Minibinder design against a DUF695 domain-containing protein

The target is a DUF695 domain-containing protein from Hymenobacter.

Target sequence: MKYICKLFLLLLLPLSSCFWGSEFEEKHITGKYYTSGYEHWQQPMSAVYLYFKETDDEVSEALIPEMLEAVGANERNIVLKGFGENHYYIARIVSDADRNTARKNILGPLDKSTFYQKLRQMNGDTALCFTHHYQML

Starting binder sequence: SEALLRERRKILRKMHYSYELYISIRNYHMKKLNSPSAGEEERVELRRKIANNDIVYEEADAKLRAKLRAVEAAIAAQ

Predicted structure:
Amino acid sequence: MKYICKLFLLLLLPLSSCFWGSEFEEKHITGKYYTSGYEHWQQPMSAVYLYFKETDDEVSEALIPEMLEAVGANERNIVLKGFGENHYYIARIVSDADRNTARKNILGPLDKSTFYQKLRQMNGDTALCFTHHYQML
Amino acid sequence: SEALLRERRKILRKMHYSYELYISIRNYHMKKLNSPSAGEEERVELRRKIANNDIVYEEADAKLRAKLRAVEAAIAAQ
Repeated sequence: MKYICKLFLLLLLPLSSCFWGSEFEEKHITGKYYTSGYEHWQQPMSAVYLYFKETDDEVSEALIPEMLEAVGANERNIVLKGFGENHYYIARIVSDADRNTARKNILGPLDKSTFYQKLRQMNGDTALCFTHHYQML
Repeated sequence: SEALLRERRKILRKMHYSYELYISIRNYHMKKLNSPSAGEEERVELRRKIANNDIVYEEADAKLRAKLRAVEAAIAAQ
């Protein structure tokens, strides 16, 4: 291998240390539902919002107009918590639907007791829980 | 190729969301910093949050722009 090629490889080593910094990422939940925010080394993601992608190249507003503290999902529902005491949401999962329909199938903001009451009525189970947790900014 | 064009659109979408998020958060912090009711301890913390948010965005955006340049170069080489 040529001397110049080895020099380029050595110069690239310091640049690889930038992978420890923040990165903007999308995370798939289910169907067309995604979260996006900043991923950090050994810390929770920050500034996380929920999105519904009708197509891969569409830009749209977040489904819920606030940052998320926690998310969980099962086969039927996505549970969401914003930052604050009365910021619980239940999204019934829709497929083959547009973003407006997905938005209309989100119940909230709810307080904690109302949230679990509604979830029980919808799922018949209070065991659904938040599995992903995020930080503010 | 179709795969490369799809990847390019994905990167551009991420750049758009990252920028809008950054500006929204920055405006929120600046509004609070410019409030006459903000105390000195709050002002110090807000300045720290603004600086951290700038760093997070700049790092994330630089990575997206590097990925975009690589994809655009690959498309041009076809």

All structures and effects on binding described here are computed predictions, not measurements.

1. The first mutant is S18N+S24D, both in the binder's first helix. Ser18 rests against target Phe24 and hydrogen-bonds to target Tyr38, while Ser24 has no consistent partner. For this pair, predicted binding is higher than for the starting design, and the mutant becomes the running best. Asn18 still touches Phe24 and now packs against Tyr38 as well as hydrogen-bonding to it. The longer polar side chain may fit these rings better, although its effect cannot be separated from that of Asp24, which makes no lasting contact.

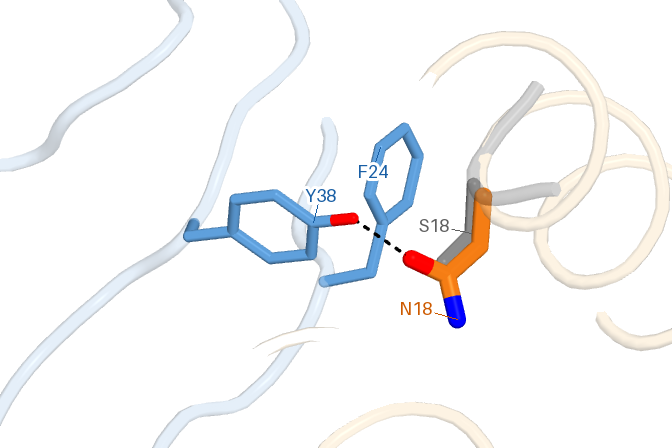
S18N beside target Phe24 and Tyr38, with the old side chain in gray, the new one in orange and target residues in blue. Dashes in these pictures mark polar contacts in a single prediction; the discussion ignores those that don't recur across predictions.

2. N53M replaces an asparagine in the binder's second helix that lies against target Leu137. It seems that this edit, placed in the running best, is strongly unfavorable to predicted binding, and it is dropped. The mutant cannot be placed reliably on the target, so there are no contacts to explain why methionine fares badly beside a hydrophobic neighbor.

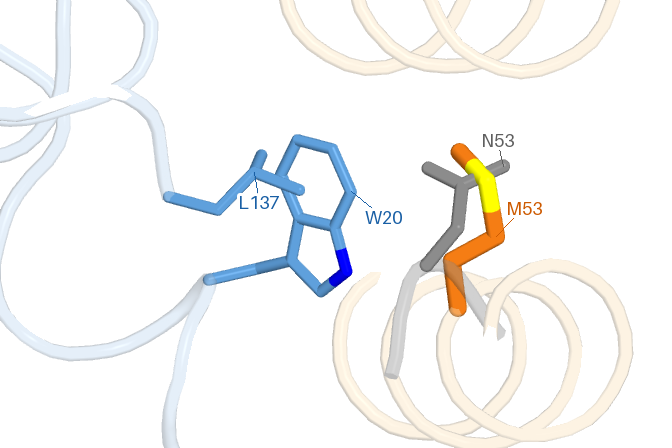
N53M with target Trp20 and Leu137.

3. Consider A60V. Binder Ala60 sits against target Glu23 and Tyr38 and shares a backbone hydrogen bond with target Ser22. Relative to the running best, predicted affinity is neither clearly raised nor lowered, so alanine stays. Val60 touches all three residues plus target Phe24, and the second helix gains contact with target Phe19, but binder Asn18 loses its packing against the aromatic rings. The gains and losses may cancel.

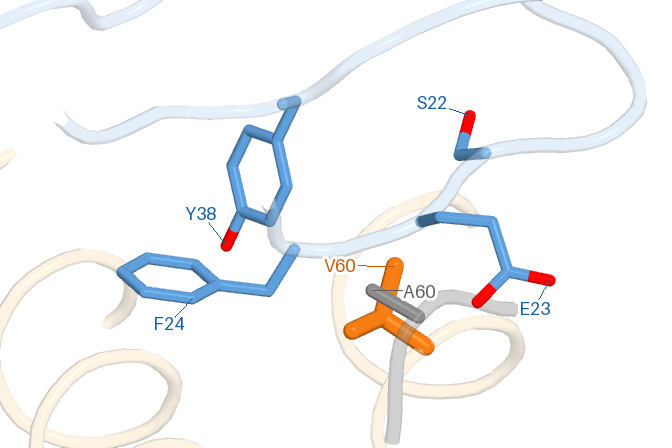
A60V among target Ser22, Glu23, Phe24 and Tyr38.

4. I25E changes a first-helix isoleucine that nestles against target Met67 and Leu137. For I25E, computed binding is much lower, and the edit is discarded. No dependable binding position emerges. A likely reason is the cost of stripping water from a carboxylate to set it against hydrophobic side chains that offer no compensating charge.

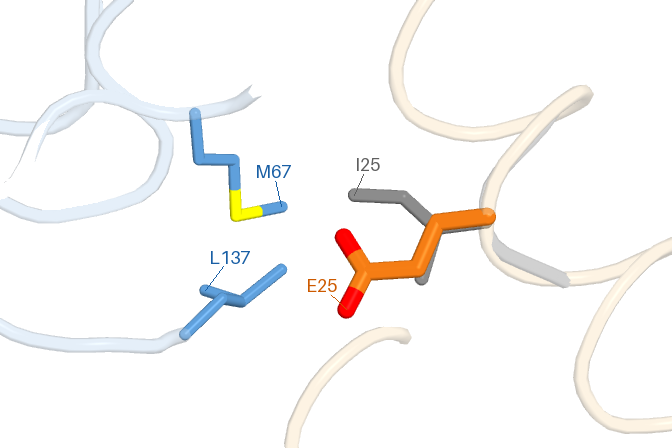
I25E laid onto the earlier design's pose, beside target Met67 and Leu137.

5. R13F alters the first helix, where Arg13 forms a salt bridge with target Glu26, hydrogen-bonds to the backbone of target Asp56 and lies against the like-charged target Lys53. The edit appears unfavorable to modelled binding and is not kept. Phe13 touches only target Asp57. This largely acidic patch probably suits a side chain with a hydrogen-bond donor at its tip, which phenylalanine lacks.

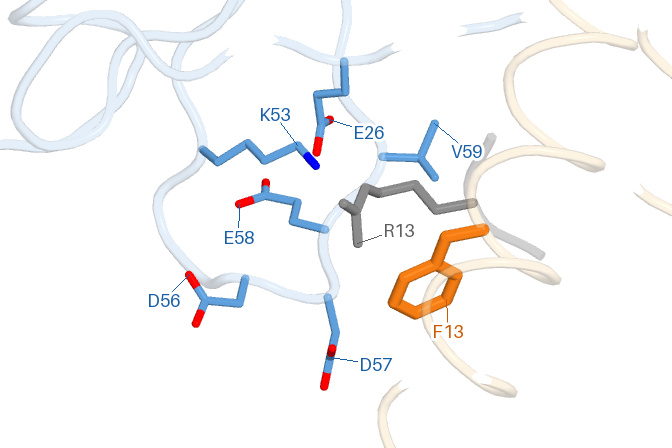
R13F near target Glu26, Lys53, Asp56 and Asp57.

6. Consider R9N+K14E, in the first helix. Arg9 forms a salt bridge with target Asp57, while Lys14 forms one with target Glu25 and leans on target Phe24 and Glu26. Expected affinity is lowered, and neither edit is retained. The binder sits differently, with Asn9 hydrogen-bonding to target Asp56 and touching Asp57, and Glu14 touching only Phe24. Losing positive charge and adding an acid opposite an acidic surface plausibly hurts, though each edit's share is unknown.

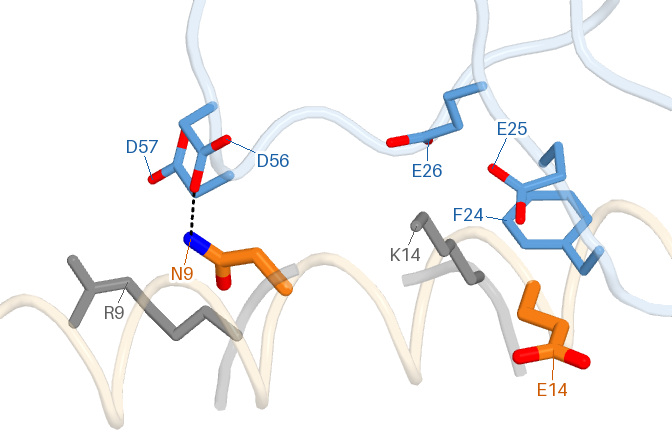
R9N+K14E facing target Phe24, Glu25, Glu26, Asp56 and Asp57.

7. R9Y+K14H replaces the same partners of target Asp57 and Glu25 with rings. For this pair, predicted binding is far lower, and the running best stands. The binder again shifts: Tyr9 rests against Asp57, and His14 touches target Phe24 and hydrogen-bonds to target Tyr38. These contacts apparently do not make up for the lost positive charges and the altered placement.

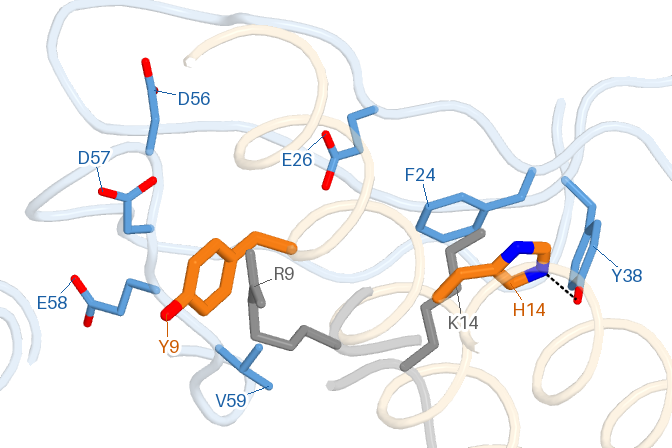
R9Y+K14H with target residues including Phe24, Glu26, Tyr38 and Asp57.

8. Y57F+A60N edits the second helix. Tyr57 only grazes target Tyr38, whereas Ala60 lies close against target Ser22, Glu23 and Tyr38. The pair seems highly unfavorable to computed binding and is set aside. The complex has no trustworthy predicted arrangement. Asparagine may fit poorly in the space alanine occupies, but the missing tyrosine hydroxyl could also matter.

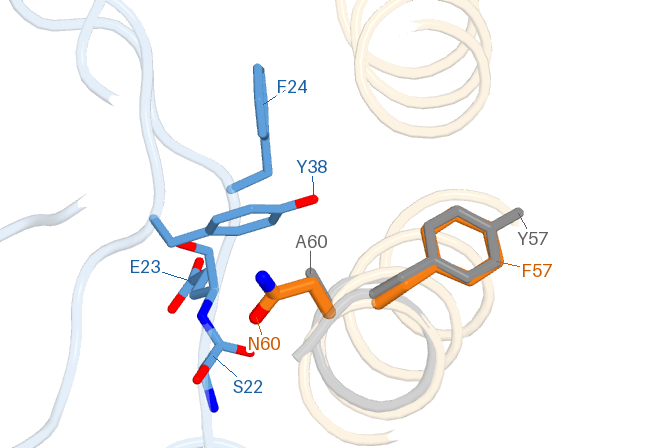
Y57F+A60N laid onto the earlier design's pose, near target Ser22, Glu23, Phe24 and Tyr38.

9. Consider Y17Q. In the first helix, Tyr17 contacts target Phe24, Tyr51 and Val59 and hydrogen-bonds to the backbone of target Ser60. Relative to the running best, predicted affinity is raised, and Y17Q is carried forward. Gln17 keeps the same partners and the hydrogen bond, so its contacts do not explain the gain. Perhaps a slimmer, flexible amide reaches the target backbone more comfortably than a rigid ring.

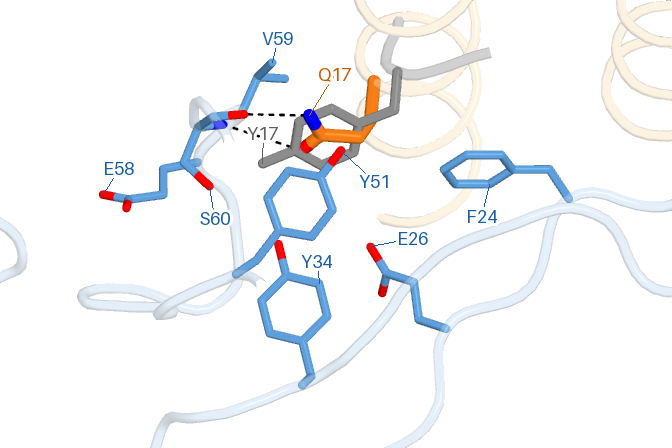
Y17Q with target residues including Phe24, Tyr51, Val59 and Ser60.

10. Y28W enlarges a first-helix tyrosine that has no persistent target contact in the running best. For Y28W, modelled binding is about steady, and tyrosine remains. Trp28 finds no regular partner either, which probably explains the indifference. Elsewhere, a salt bridge forms between binder Arg9 and target Asp57 without evident benefit.

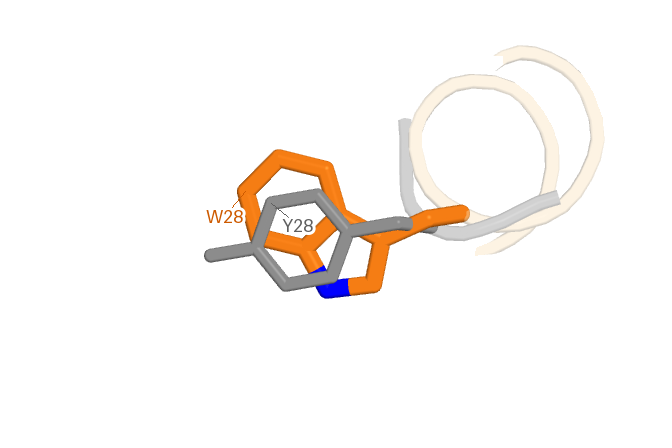
Y28W, with no target residue close enough to be drawn.

11. R13N+K63T shortens a basic residue on each helix. Arg13 bonds to target Glu26 and the Asp56 backbone and touches target Asp57 and Glu58. Lys63 runs along target Gly21 to Glu23 and hydrogen-bonds to the target backbone at Trp20 and Gly21. Together the edits appear very unfavorable to predicted binding, and both are dropped. Asn13 retains only Asp57, Thr63 retains only Glu23, and binder Gln17 loses its bond to target Ser60. The replacements are probably too short to reach the old hydrogen-bond partners, though neither is tested alone.

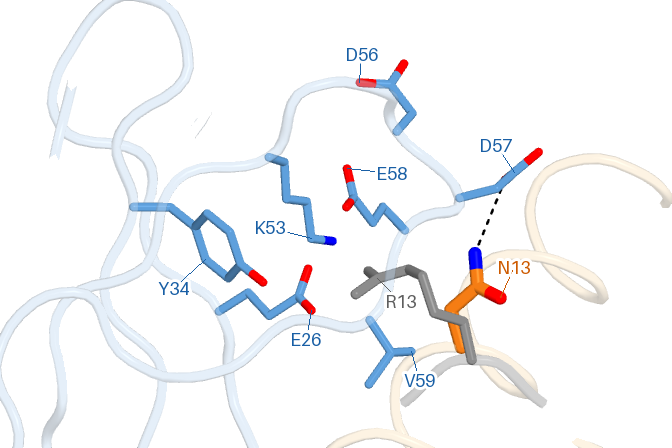
R13N near target Glu26, Lys53, Asp56, Asp57 and Glu58.

12. Consider R9M. In the running best, binder Arg9 now only brushes target Asp57. Computed affinity is essentially unchanged, and the edit is not adopted. Met9 has no sustained contact with the target, suggesting that the charge at this peripheral position contributes little in this design.

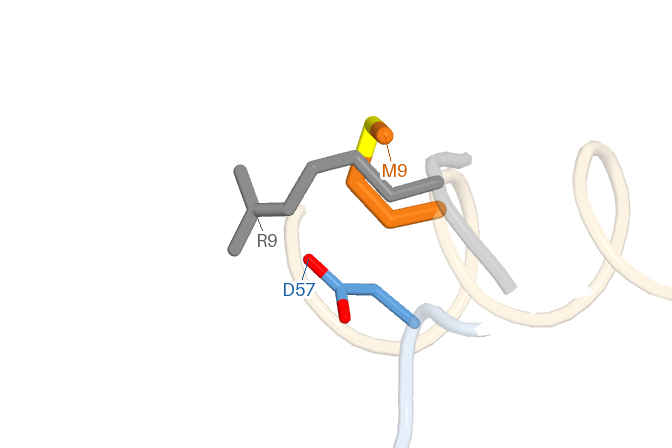
R9M beside target Asp57.

13. L21M+E59K changes both helices. Leu21 presses against target Tyr38 and Tyr49, and Glu59 hydrogen-bonds to the side chain and backbone of target Ser22. For this mutant, expected binding is much lower, so both original residues stay. Its position on the target is uncertain. Lysine cannot accept hydrogen bonds as glutamate does, and methionine lacks leucine's branched shape, so either edit could be responsible.

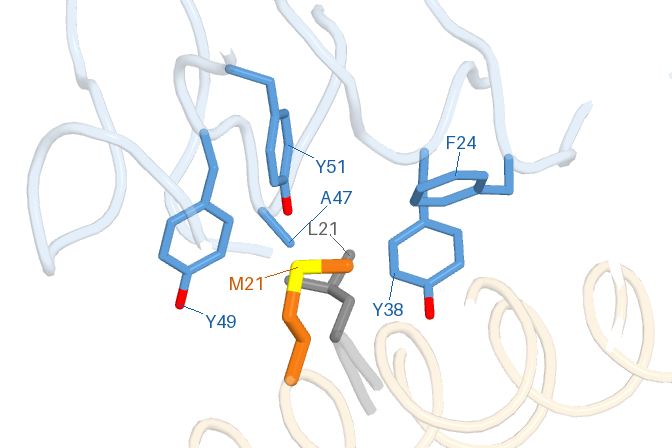
L21M among target Phe24, Tyr38, Ala47, Tyr49 and Tyr51.

14. R65E reverses the charge of a second-helix arginine with no stable target contact. Placed in the running best, it seems strongly unfavorable to modelled binding and is rejected. No reliable complex is predicted, and direct contacts do not explain the loss. A more negative binder may be repelled by the acidic site, or the edit may disturb the binder's own helices.

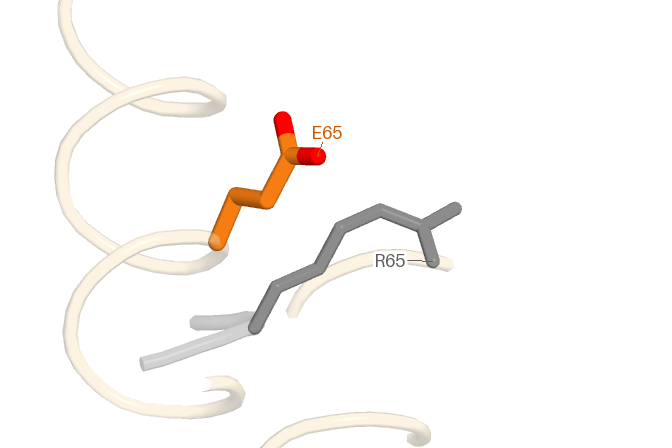
R65E, with no target residue near enough to show.

15. Consider K14R+L21M. Binder Lys14 now touches only target Phe24, while Leu21 sits on target Tyr38 and Tyr49. Predicted affinity is sharply lowered, and neither edit is kept. Although both edits are conservative, the mutant cannot be positioned with confidence. L21M also appears in mutant 13, which casts suspicion on methionine without isolating it.

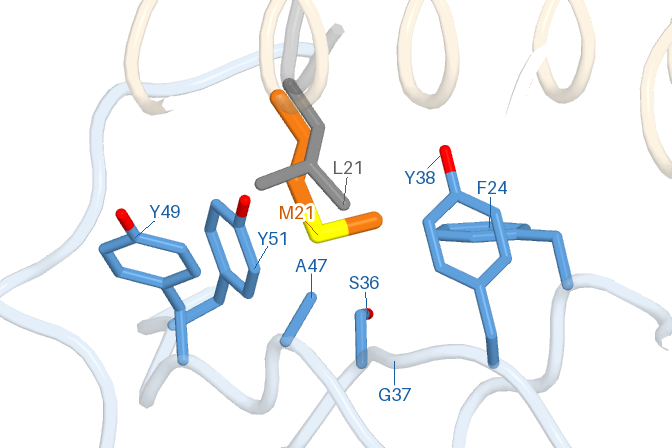
L21M with target residues including Phe24, Gly37, Tyr38 and Tyr49.

16. L21F puts a ring in place of the leucine that meets target Tyr38 and Tyr49. For L21F, computed binding is far lower, and leucine stays. Phe21 spreads across target Phe24, Ser36, Gly37, Tyr38, Ala47, Tyr49 and Tyr51, but binder Arg13 loses its bonds to target Glu26 and Asp56. The bulky ring may shift the helix, gaining local packing at the expense of polar contacts farther along.

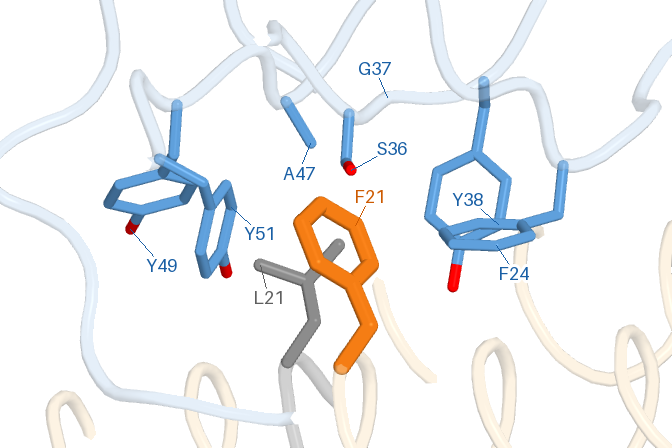
L21F among target Phe24, Ser36, Gly37, Tyr38, Ala47, Tyr49 and Tyr51.

17. R13Y+A60S replaces the arginine bonded to target Glu26 and Asp56, along with the alanine facing target Glu23 and Tyr38. The pair seems inconsequential for predicted binding and is not carried forward. Tyr13 hydrogen-bonds to Glu26 and lies along target Lys53 and Asp57 to Val59, while Ser60 keeps alanine's partners. Comparison with R13F suggests that a hydroxyl reaching Glu26 can stand in for arginine, although those mutants also differ elsewhere.

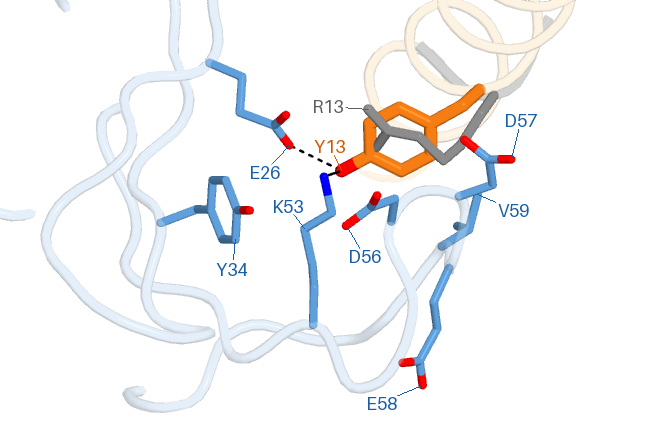
R13Y near target Glu26, Lys53, Asp57, Glu58 and Val59.

18. Consider I25V+A62E. Binder Ile25 contacts target Met67 and Leu137, and Ala62, in the second helix, has no regular target partner. Relative to the running best, predicted affinity is raised, and both edits are kept. Val25 holds the same partners, Glu62 gains none, and binder Leu21 extends its packing to target Phe24, Gly37 and Ala47. The smaller valine may let the helix settle closer, but a contribution from Glu62 cannot be excluded.

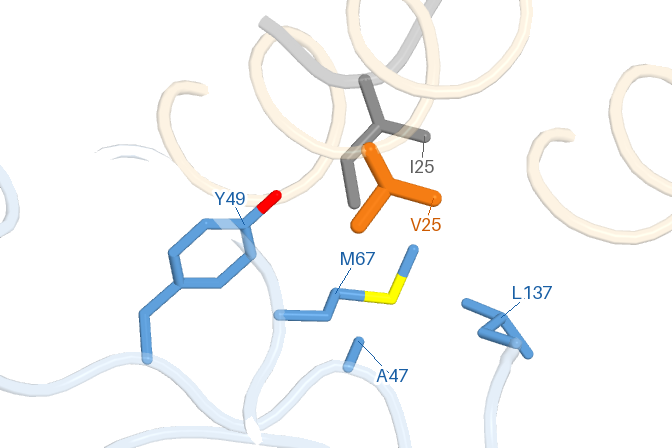
I25V with target Ala47, Tyr49, Met67 and Leu137.

The overall best is mutant 18, which carries Y17Q+S18N+S24D+I25V+A62E. It is predicted to bind far better than the starting design, and its interface is modelled with confidence.

Final binder sequence: SEALLRERRKILRKMHQNYELYIDVRNYHMKKLNSPSAGEEERVELRRKIANNDIVYEEADEKLRAKLRAVEAAIAAQ

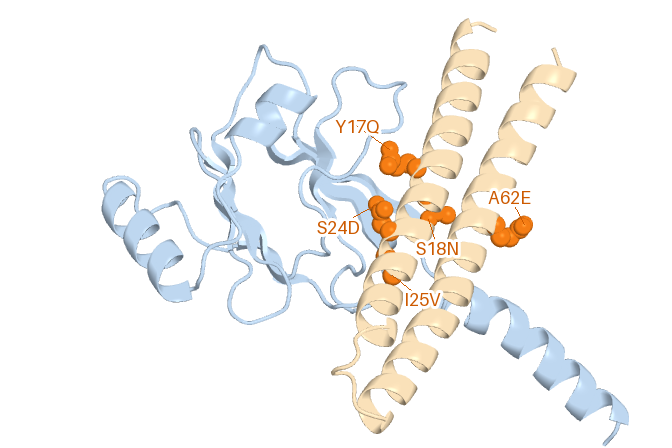
The final complex, with the target in pale blue, the binder in pale orange and side chains that differ from the start as orange spheres.

The predictions favor a first helix that lays moderately sized side chains over the target's aromatic strands. Leucine suits binder position 21, against target Phe24, Tyr38 and Tyr49, and a compact hydrophobic residue suits position 25, against target Met67 and Leu137. Nearby, binder Gln17 bonds to the target Ser60 backbone and binder Asn18 to target Tyr38. The support for Asn18 and Val25 comes from paired edits.

Around this core, the predictions favor a long hydrogen-bond donor at binder position 13 that reaches target Glu26. On the second helix, the best design keeps a small residue at 60, with Glu59 and Lys63 bonding to the backbone of target Ser22 and Lys67 pairing with target Glu23.

The predictions argue against phenylalanine at binder positions 13 or 21, glutamate at 25 or 65, methionine at 53 and possibly 21, and removing the positive charges at 9 and 14 together or at 13 and 63 together. They give no reason to add bulk that buys packing at the cost of existing polar contacts.